The target is a DUF3368 domain-containing protein from Cytophagales.

Target sequence: MISATPDNLVISDTSCLVLLTNIDELDLLRRCYDRILITPEVATEYGIPLPEWIEIRSPSDRNMQQVLLETLDLGEATALSLAWELRHYTVIIDDLKARKAGIRMGLRVTGTIGVIVRAKQKGILTQATPILAKVQQTNFRVSDNVIAEAIREAGE

Starting minibinder sequence: QSEEEVEEEIEDPVERMSFADMLEIFLEGLDSLLYKYENGKASDERVEHFLDYFFRFLEIAARHQ

Predicted starting complex, target first:
Amino acid sequence: MISATPDNLVISDTSCLVLLTNIDELDLLRRCYDRILITPEVATEYGIPLPEWIEIRSPSDRNMQQVLLETLDLGEATALSLAWELRHYTVIIDDLKARKAGIRMGLRVTGTIGVIVRAKQKGILTQATPILAKVQQTNFRVSDNVIAEAIREAGE
Amino acid sequence: QSEEEVEEEIEDPVERMSFADMLEIFLEGLDSLLYKYENGKASDERVEHFLDYFFRFLEIAARHQ
Repeated sequence: MISATPDNLVISDTSCLVLLTNIDELDLLRRCYDRILITPEVATEYGIPLPEWIEIRSPSDRNMQQVLLETLDLGEATALSLAWELRHYTVIIDDLKARKAGIRMGLRVTGTIGVIVRAKQKGILTQATPILAKVQQTNFRVSDNVIAEAIREAGE
Repeated sequence: QSEEEVEEEIEDPVERMSFADMLEIFLEGLDSLLYKYENGKASDERVEHFLDYFFRFLEIAARHQ
């Protein structure tokens, strides 16, 4: 197990930003990770002023993005393309199809639920369960099995 | 047996990148693009651009294997 990743840099898609904003927990990203990057396209989709600690960065090569756009949404395609270019960082992606693409590209992929579990494991949250309950009150697509497993991973 | 499974789960994401997996990404994109093309929803130029990049990927991959 590599317990000391040199950079806790993460690239986020739109769904993570929207969900965490909707449950008033966006600050969890800043507390869990050293650097949070998004693409201009994700920033546009999010559509709300960003906190100063979210960095906007474009992929320098748009060819991979164009390939991914044939099967994925714009924000996802650009986030994965940026992660592909940077290679060593985690991408937060919730859509199953986009997650599968990221895994095939050799990227480390996590979801928004994974961020919440990480926040509990790092002691940022005293309990993950109340936060996961807020997620269940939104239209965020997550199965009861995923929530139950997240609670177990959080030691609750 | 269980150590082997644990080692694979800890693999660096860069080590999980493979030609076969990337080929699947391109083929899924191409399948989607050709469907759109056949239904008048993608231009000749878009198809040509995709294929040019796909062939460049294949050329680069051949040099690194």

All structures and binding effects described here are computed, and none has been measured.

Round 1 tests Q1S+H49W, and the binder is predicted to bind more tightly than the starting design. In the binder's third helix, H49 hydrogen-bonds to target N63, whereas W49 lies against N63, Q66 and V67. The broad indole ring plausibly covers this patch better, and position 1 has no lasting contact, though neither swap is tested alone. Binder P13 also reaches target R87, and hydrogen bonds around target Q66 and E70 rearrange. This variant becomes the running best.

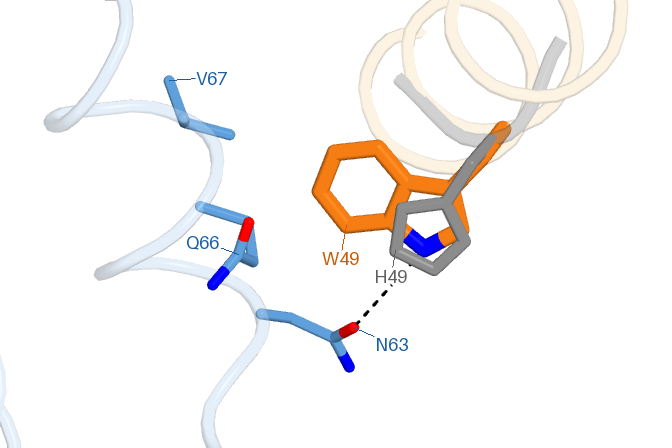
H49W beside target N63, Q66 and V67, with the old side chain in gray, the new one in orange and target residues in blue. In every panel, a dashed line is a polar contact in that particular model; the text goes by what most predictions agree on, which may be fewer bonds.

In round 2, E9Q+D21N+D52N leaves predicted binding about the same. Each swap turns an acid into a neutral amide. Positions 9 and 52 make no persistent contact, and N21, in the second helix, rests on target R104 as D21 does, suggesting that this contact needs no charge. The binder shifts, and its P13 and M17 lose target R87 and W84, respectively. The running best stands.

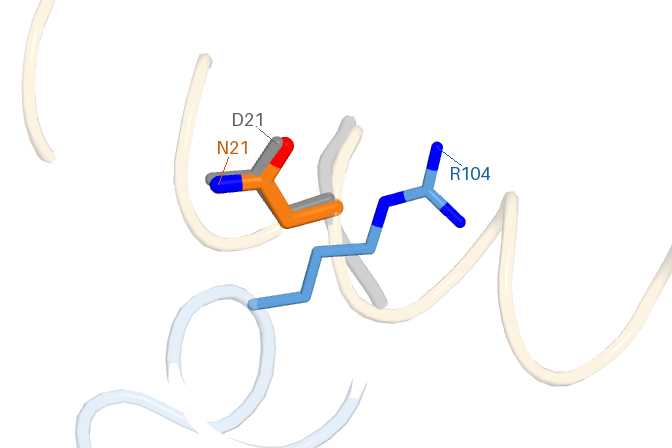
D21N next to target R104.

With E28V+L33F+K36G, the round 3 variant is predicted to bind far more weakly and is set aside. It has no reliable placement on the target, so only the old contacts offer clues. The swaps remove two second-helix salt bridges, from E28 to target R104 and from K36 to target E70, and enlarge the residue lying against E70. Glycine may also destabilize the helix.

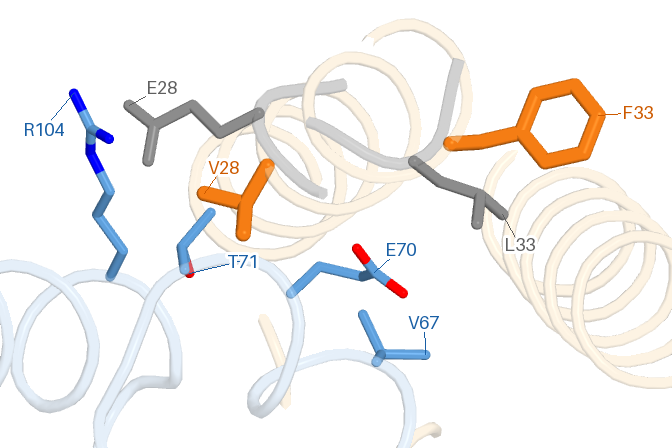
E28V and L33F laid onto the earlier design's pose, near target V67, E70, T71 and R104.

Round 4 introduces D21W+I25M+R46F. Predicted binding is much weaker, the docking is uncertain, and the swaps are dropped. Phenylalanine cannot reproduce the salt bridge from binder R46 to target E70 or its hydrogen bond to the Q66 backbone. The other swaps may crowd target R104, which both D21 and I25 touch.

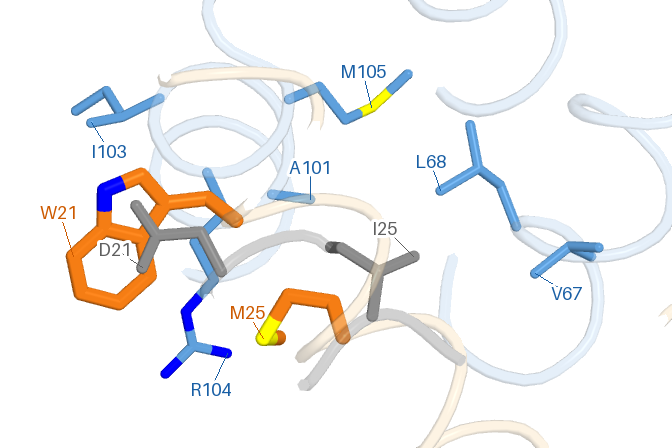
I25M and D21W laid onto the earlier design's pose, with target V67, L68, A101, I103, R104 and M105.

The round 5 pair, I10R+F50A, is predicted to bind far more weakly, without a dependable binding mode, and is discarded. Binder F50 covers target V67, and alanine would leave much of that nonpolar surface bare. I10 has no regular target contact, but a charge there could disturb the binder's own fold.

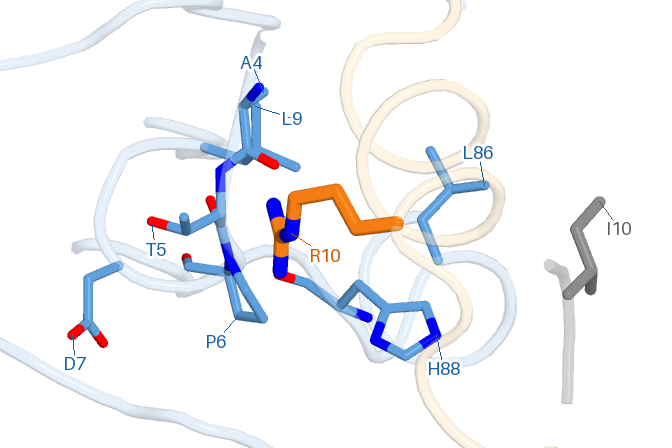
I10R laid onto the earlier design's pose, with target residues including L9, L86 and H88.

For F26L+L33I+K36Y in round 6, predicted binding is again much weaker, and the running best is unchanged. No trustworthy complex emerges. Tyrosine gives up the salt bridge from binder K36 to target E70, isoleucine reshapes the neighboring contact with E70, and leucine shrinks the side chain facing target V67. Their effects cannot be separated here.

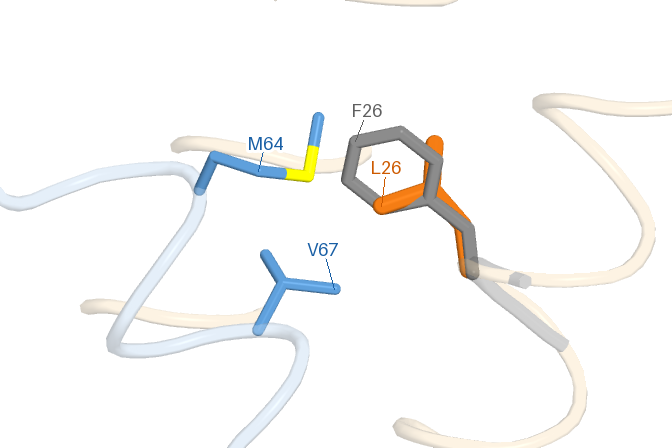
F26L near target M64 and V67.

Round 7 brings I10L+Y53F, which is predicted to bind more weakly and is not kept. Binder Y53 spans target N63, M64 and V67, while F53 retains only N63 and V67. The binder moves, and its P13 loses target R87. The missing hydroxyl may matter, but L10, although it has no lasting target contact, could also alter how the helices fit together.

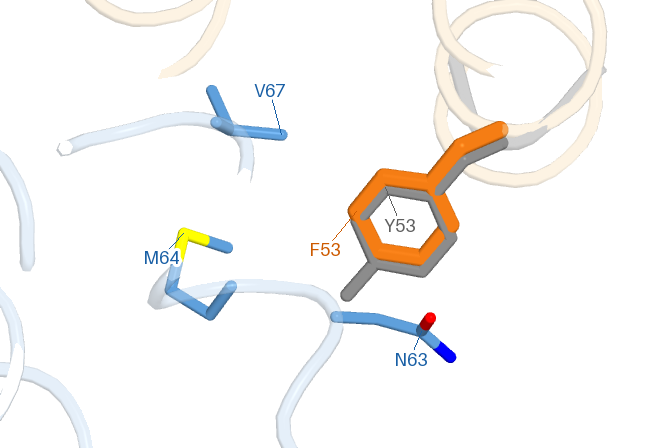
Y53F with target N63, M64 and V67.

In round 8, V6I+P13V+E15K is predicted to bind more tightly and becomes the running best. All three swaps lie in the first helix. V13 sits against target W84 where P13 met R87, I6 grazes target N63, and K15 makes no sustained contact. The binder resettles, bringing its E9 against target D61, despite their like charges, and into a hydrogen bond with N63. Binder M22 and I25 lose target M105 and A101, respectively. Closer engagement of the first helix may outweigh those losses, but no single swap can be credited.

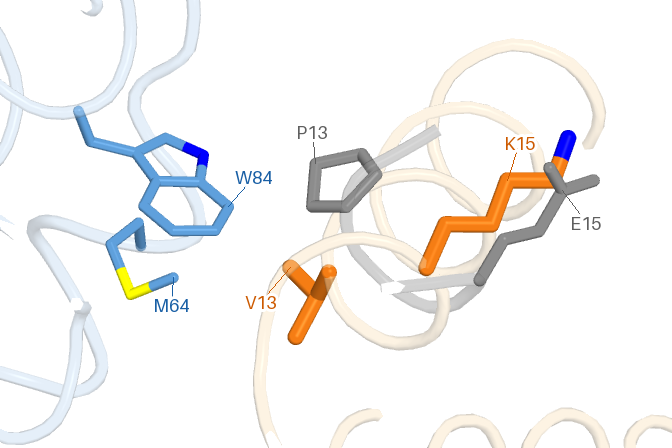
P13V and E15K near target M64 and W84, with the old binder laid onto the new pose.

Weaker binding is predicted for E9D+R16K+S32Q in round 9, so the running best stays. The shorter D9 loses the hydrogen bond to target N63 but remains near the negative D61. K16 still touches target W84 and R87, without arginine's hydrogen bond to the W84 backbone. Q32 trades a hydrogen bond to the target's E70 backbone for packing against E70 and T71, and binder D12 loses a salt bridge to R87. These polar losses may add up.

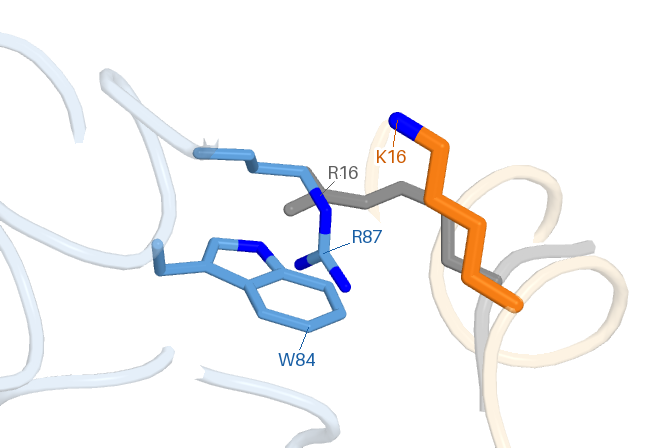
R16K beside target W84 and R87.

Round 10, S18A+K36R, makes essentially no difference to predicted binding and is not carried forward. Loop position 18 has no stable target contact. R36 repeats lysine's salt bridge and backbone hydrogen bond with target E70, so either positive side chain appears to serve.

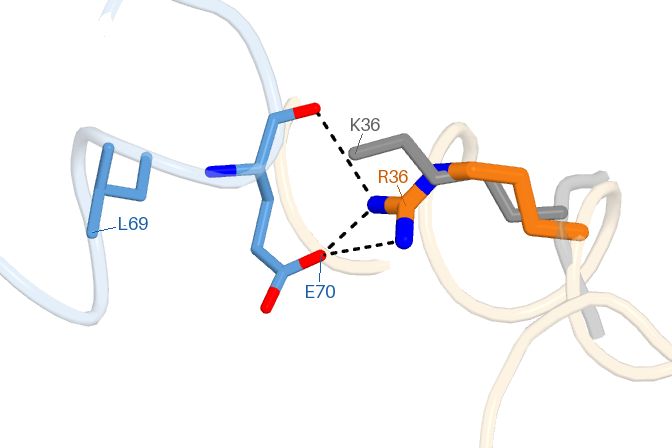
K36R with target L69 and E70.

The round 11 variant, E9Q+K36R, is predicted to bind about as tightly as the running best, which stays in place. Q9 keeps the contacts with target D61 and N63 while removing the like-charge pairing, suggesting that this repulsion costs little. R36 again holds target E70, and binder R46 gains a hydrogen bond to the target's Q66 backbone.

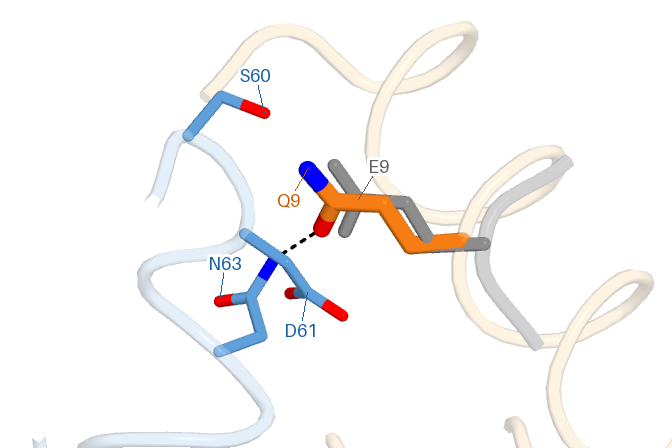
E9Q near target S60, D61 and N63.

R16W+L33R+W49G, in round 12, is predicted to bind far more weakly and is rejected. Its position on the target is unresolved. Glycine strips away the binder ring covering target N63, Q66 and V67 and may loosen the third helix. The other swaps replace the residue that hydrogen-bonds to target W84 and the leucine against target E70, so several explanations remain open.

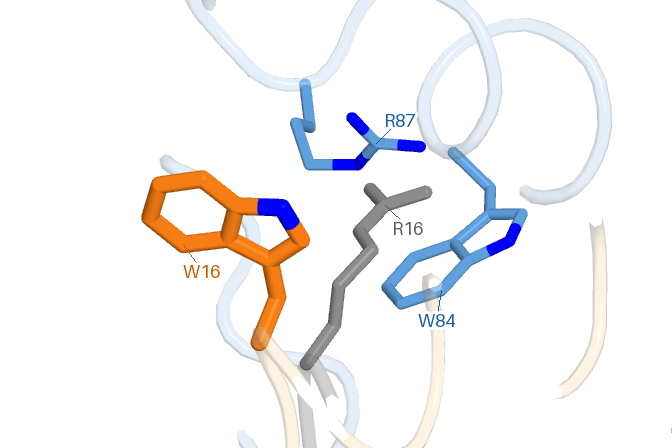
R16W next to target W84 and R87.

Round 13 combines E3D+F26L+K36R, and the result is predicted to bind more tightly, making it the running best. Position 3 has no consistent target contact, and L26 keeps the contact with target V67. R36 adds packing against target E70 to its polar bonds, while binder R46 both touches target Q66 and hydrogen-bonds to its backbone. K36R brings no predicted gain in rounds 10 and 11, so the benefit may depend on the combination. Leucine's acceptance here also suggests that F26L alone does not explain round 6.

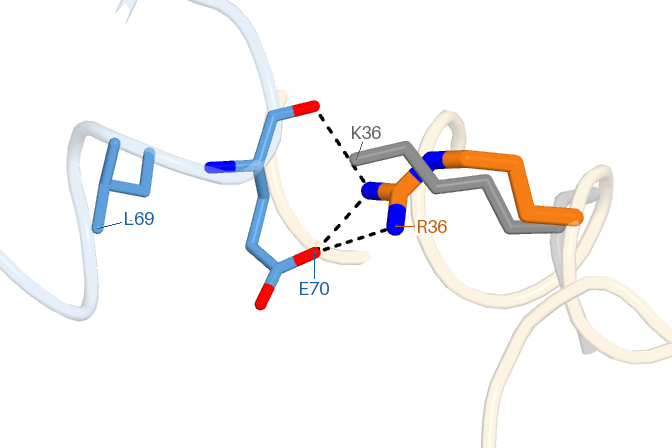
K36R alongside target L69 and E70.

With E9S+R16Y+D21E in round 14, predicted binding is about level, and the running best is retained. S9 hydrogen-bonds to target D61 and touches N63. Y16 lies against target W84 and R87, shedding both the like-charge pairing and the backbone hydrogen bond. The longer E21 adds a salt bridge to target R104. Gains and losses may cancel, or these positions may simply be tolerant.

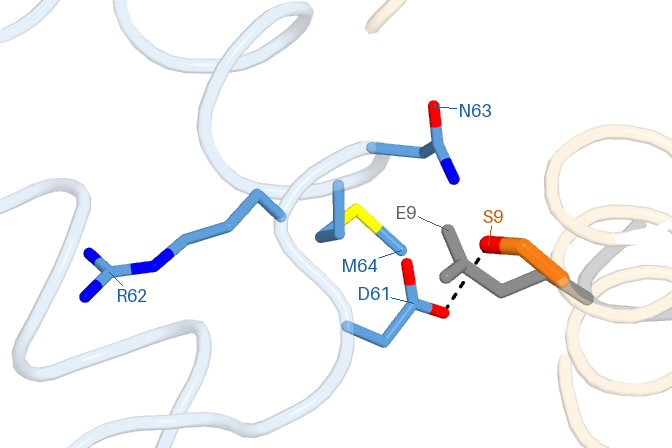
E9S with target D61, R62, N63 and M64.

The round 15 swaps, D12A+L26Q+G29K, are predicted to make binding much weaker and are left behind. No convincing arrangement is found. Glutamine puts a polar group against the nonpolar target V67, and lysine adds bulk where binder G29 only skims target E70 and T71. Either could be disruptive, whereas binder D12 merely brushes target W84.

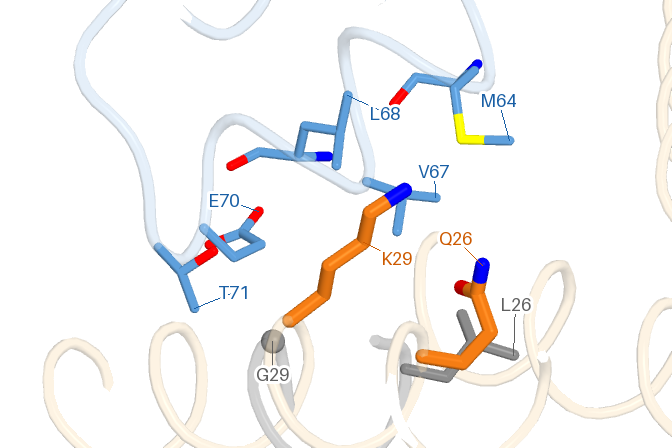
G29K and L26Q laid onto the earlier design's pose, with target M64, V67, L68, E70 and T71.

In round 16, E9F+R16Y+L26R is predicted to bind far more weakly, has no well-defined pose and is not adopted. R16Y is tolerated in round 14, which points toward the other swaps. R26 would press a charge against target V67, and F9 would put a bulky ring, unable to hydrogen-bond, beside target D61 and N63.

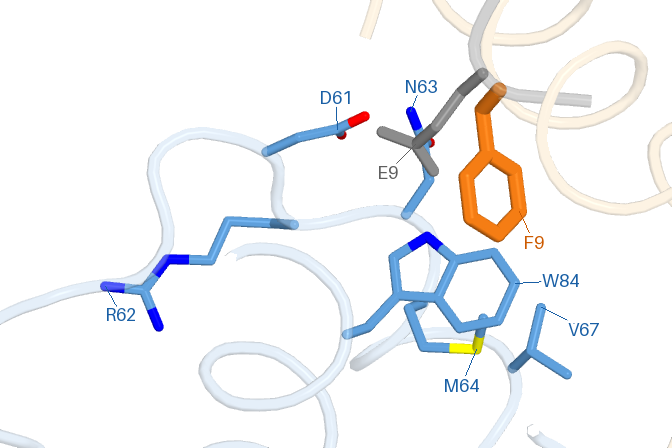
E9F near target D61, R62, N63, M64, V67 and W84.

The best design overall comes from round 13 and carries Q1S+E3D+V6I+P13V+E15K+F26L+K36R+H49W. It is predicted to bind far more tightly than the starting design, with a confidently modelled interface.

Final sequence: SSDEEIEEEIEDVVKRMSFADMLEILLEGLDSLLYRYENGKASDERVEWFLDYFFRFLEIAARHQ

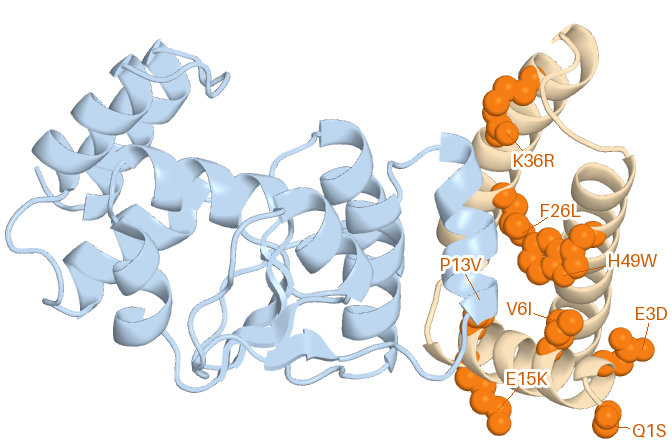
The whole final complex, with the target in pale blue, the binder in pale orange and side chains that differ from the start as orange spheres.

Against this target, the predictions favor nonpolar and aromatic cover over N63, M64, Q66 and V67, supplied by binder M22, L26, W49, F50 and Y53. Around target E70, they favor positive side chains at binder positions 36 and 46, supported by S32 and L33. Target R104 is met by acidic binder E24 and E28 and the nonpolar I25, while target W84 is met by V13, R16 and M17. Binder positions 9, 16 and 21 accept some variety, including glutamine or serine at 9, tyrosine at 16, and asparagine or glutamate at 21. Although the evidence comes from combined swaps, the predictions argue against polar or charged residues at 26, bulk at 29, tiny side chains at 49 or 50, and losing the salt bridges to target E70 and R104.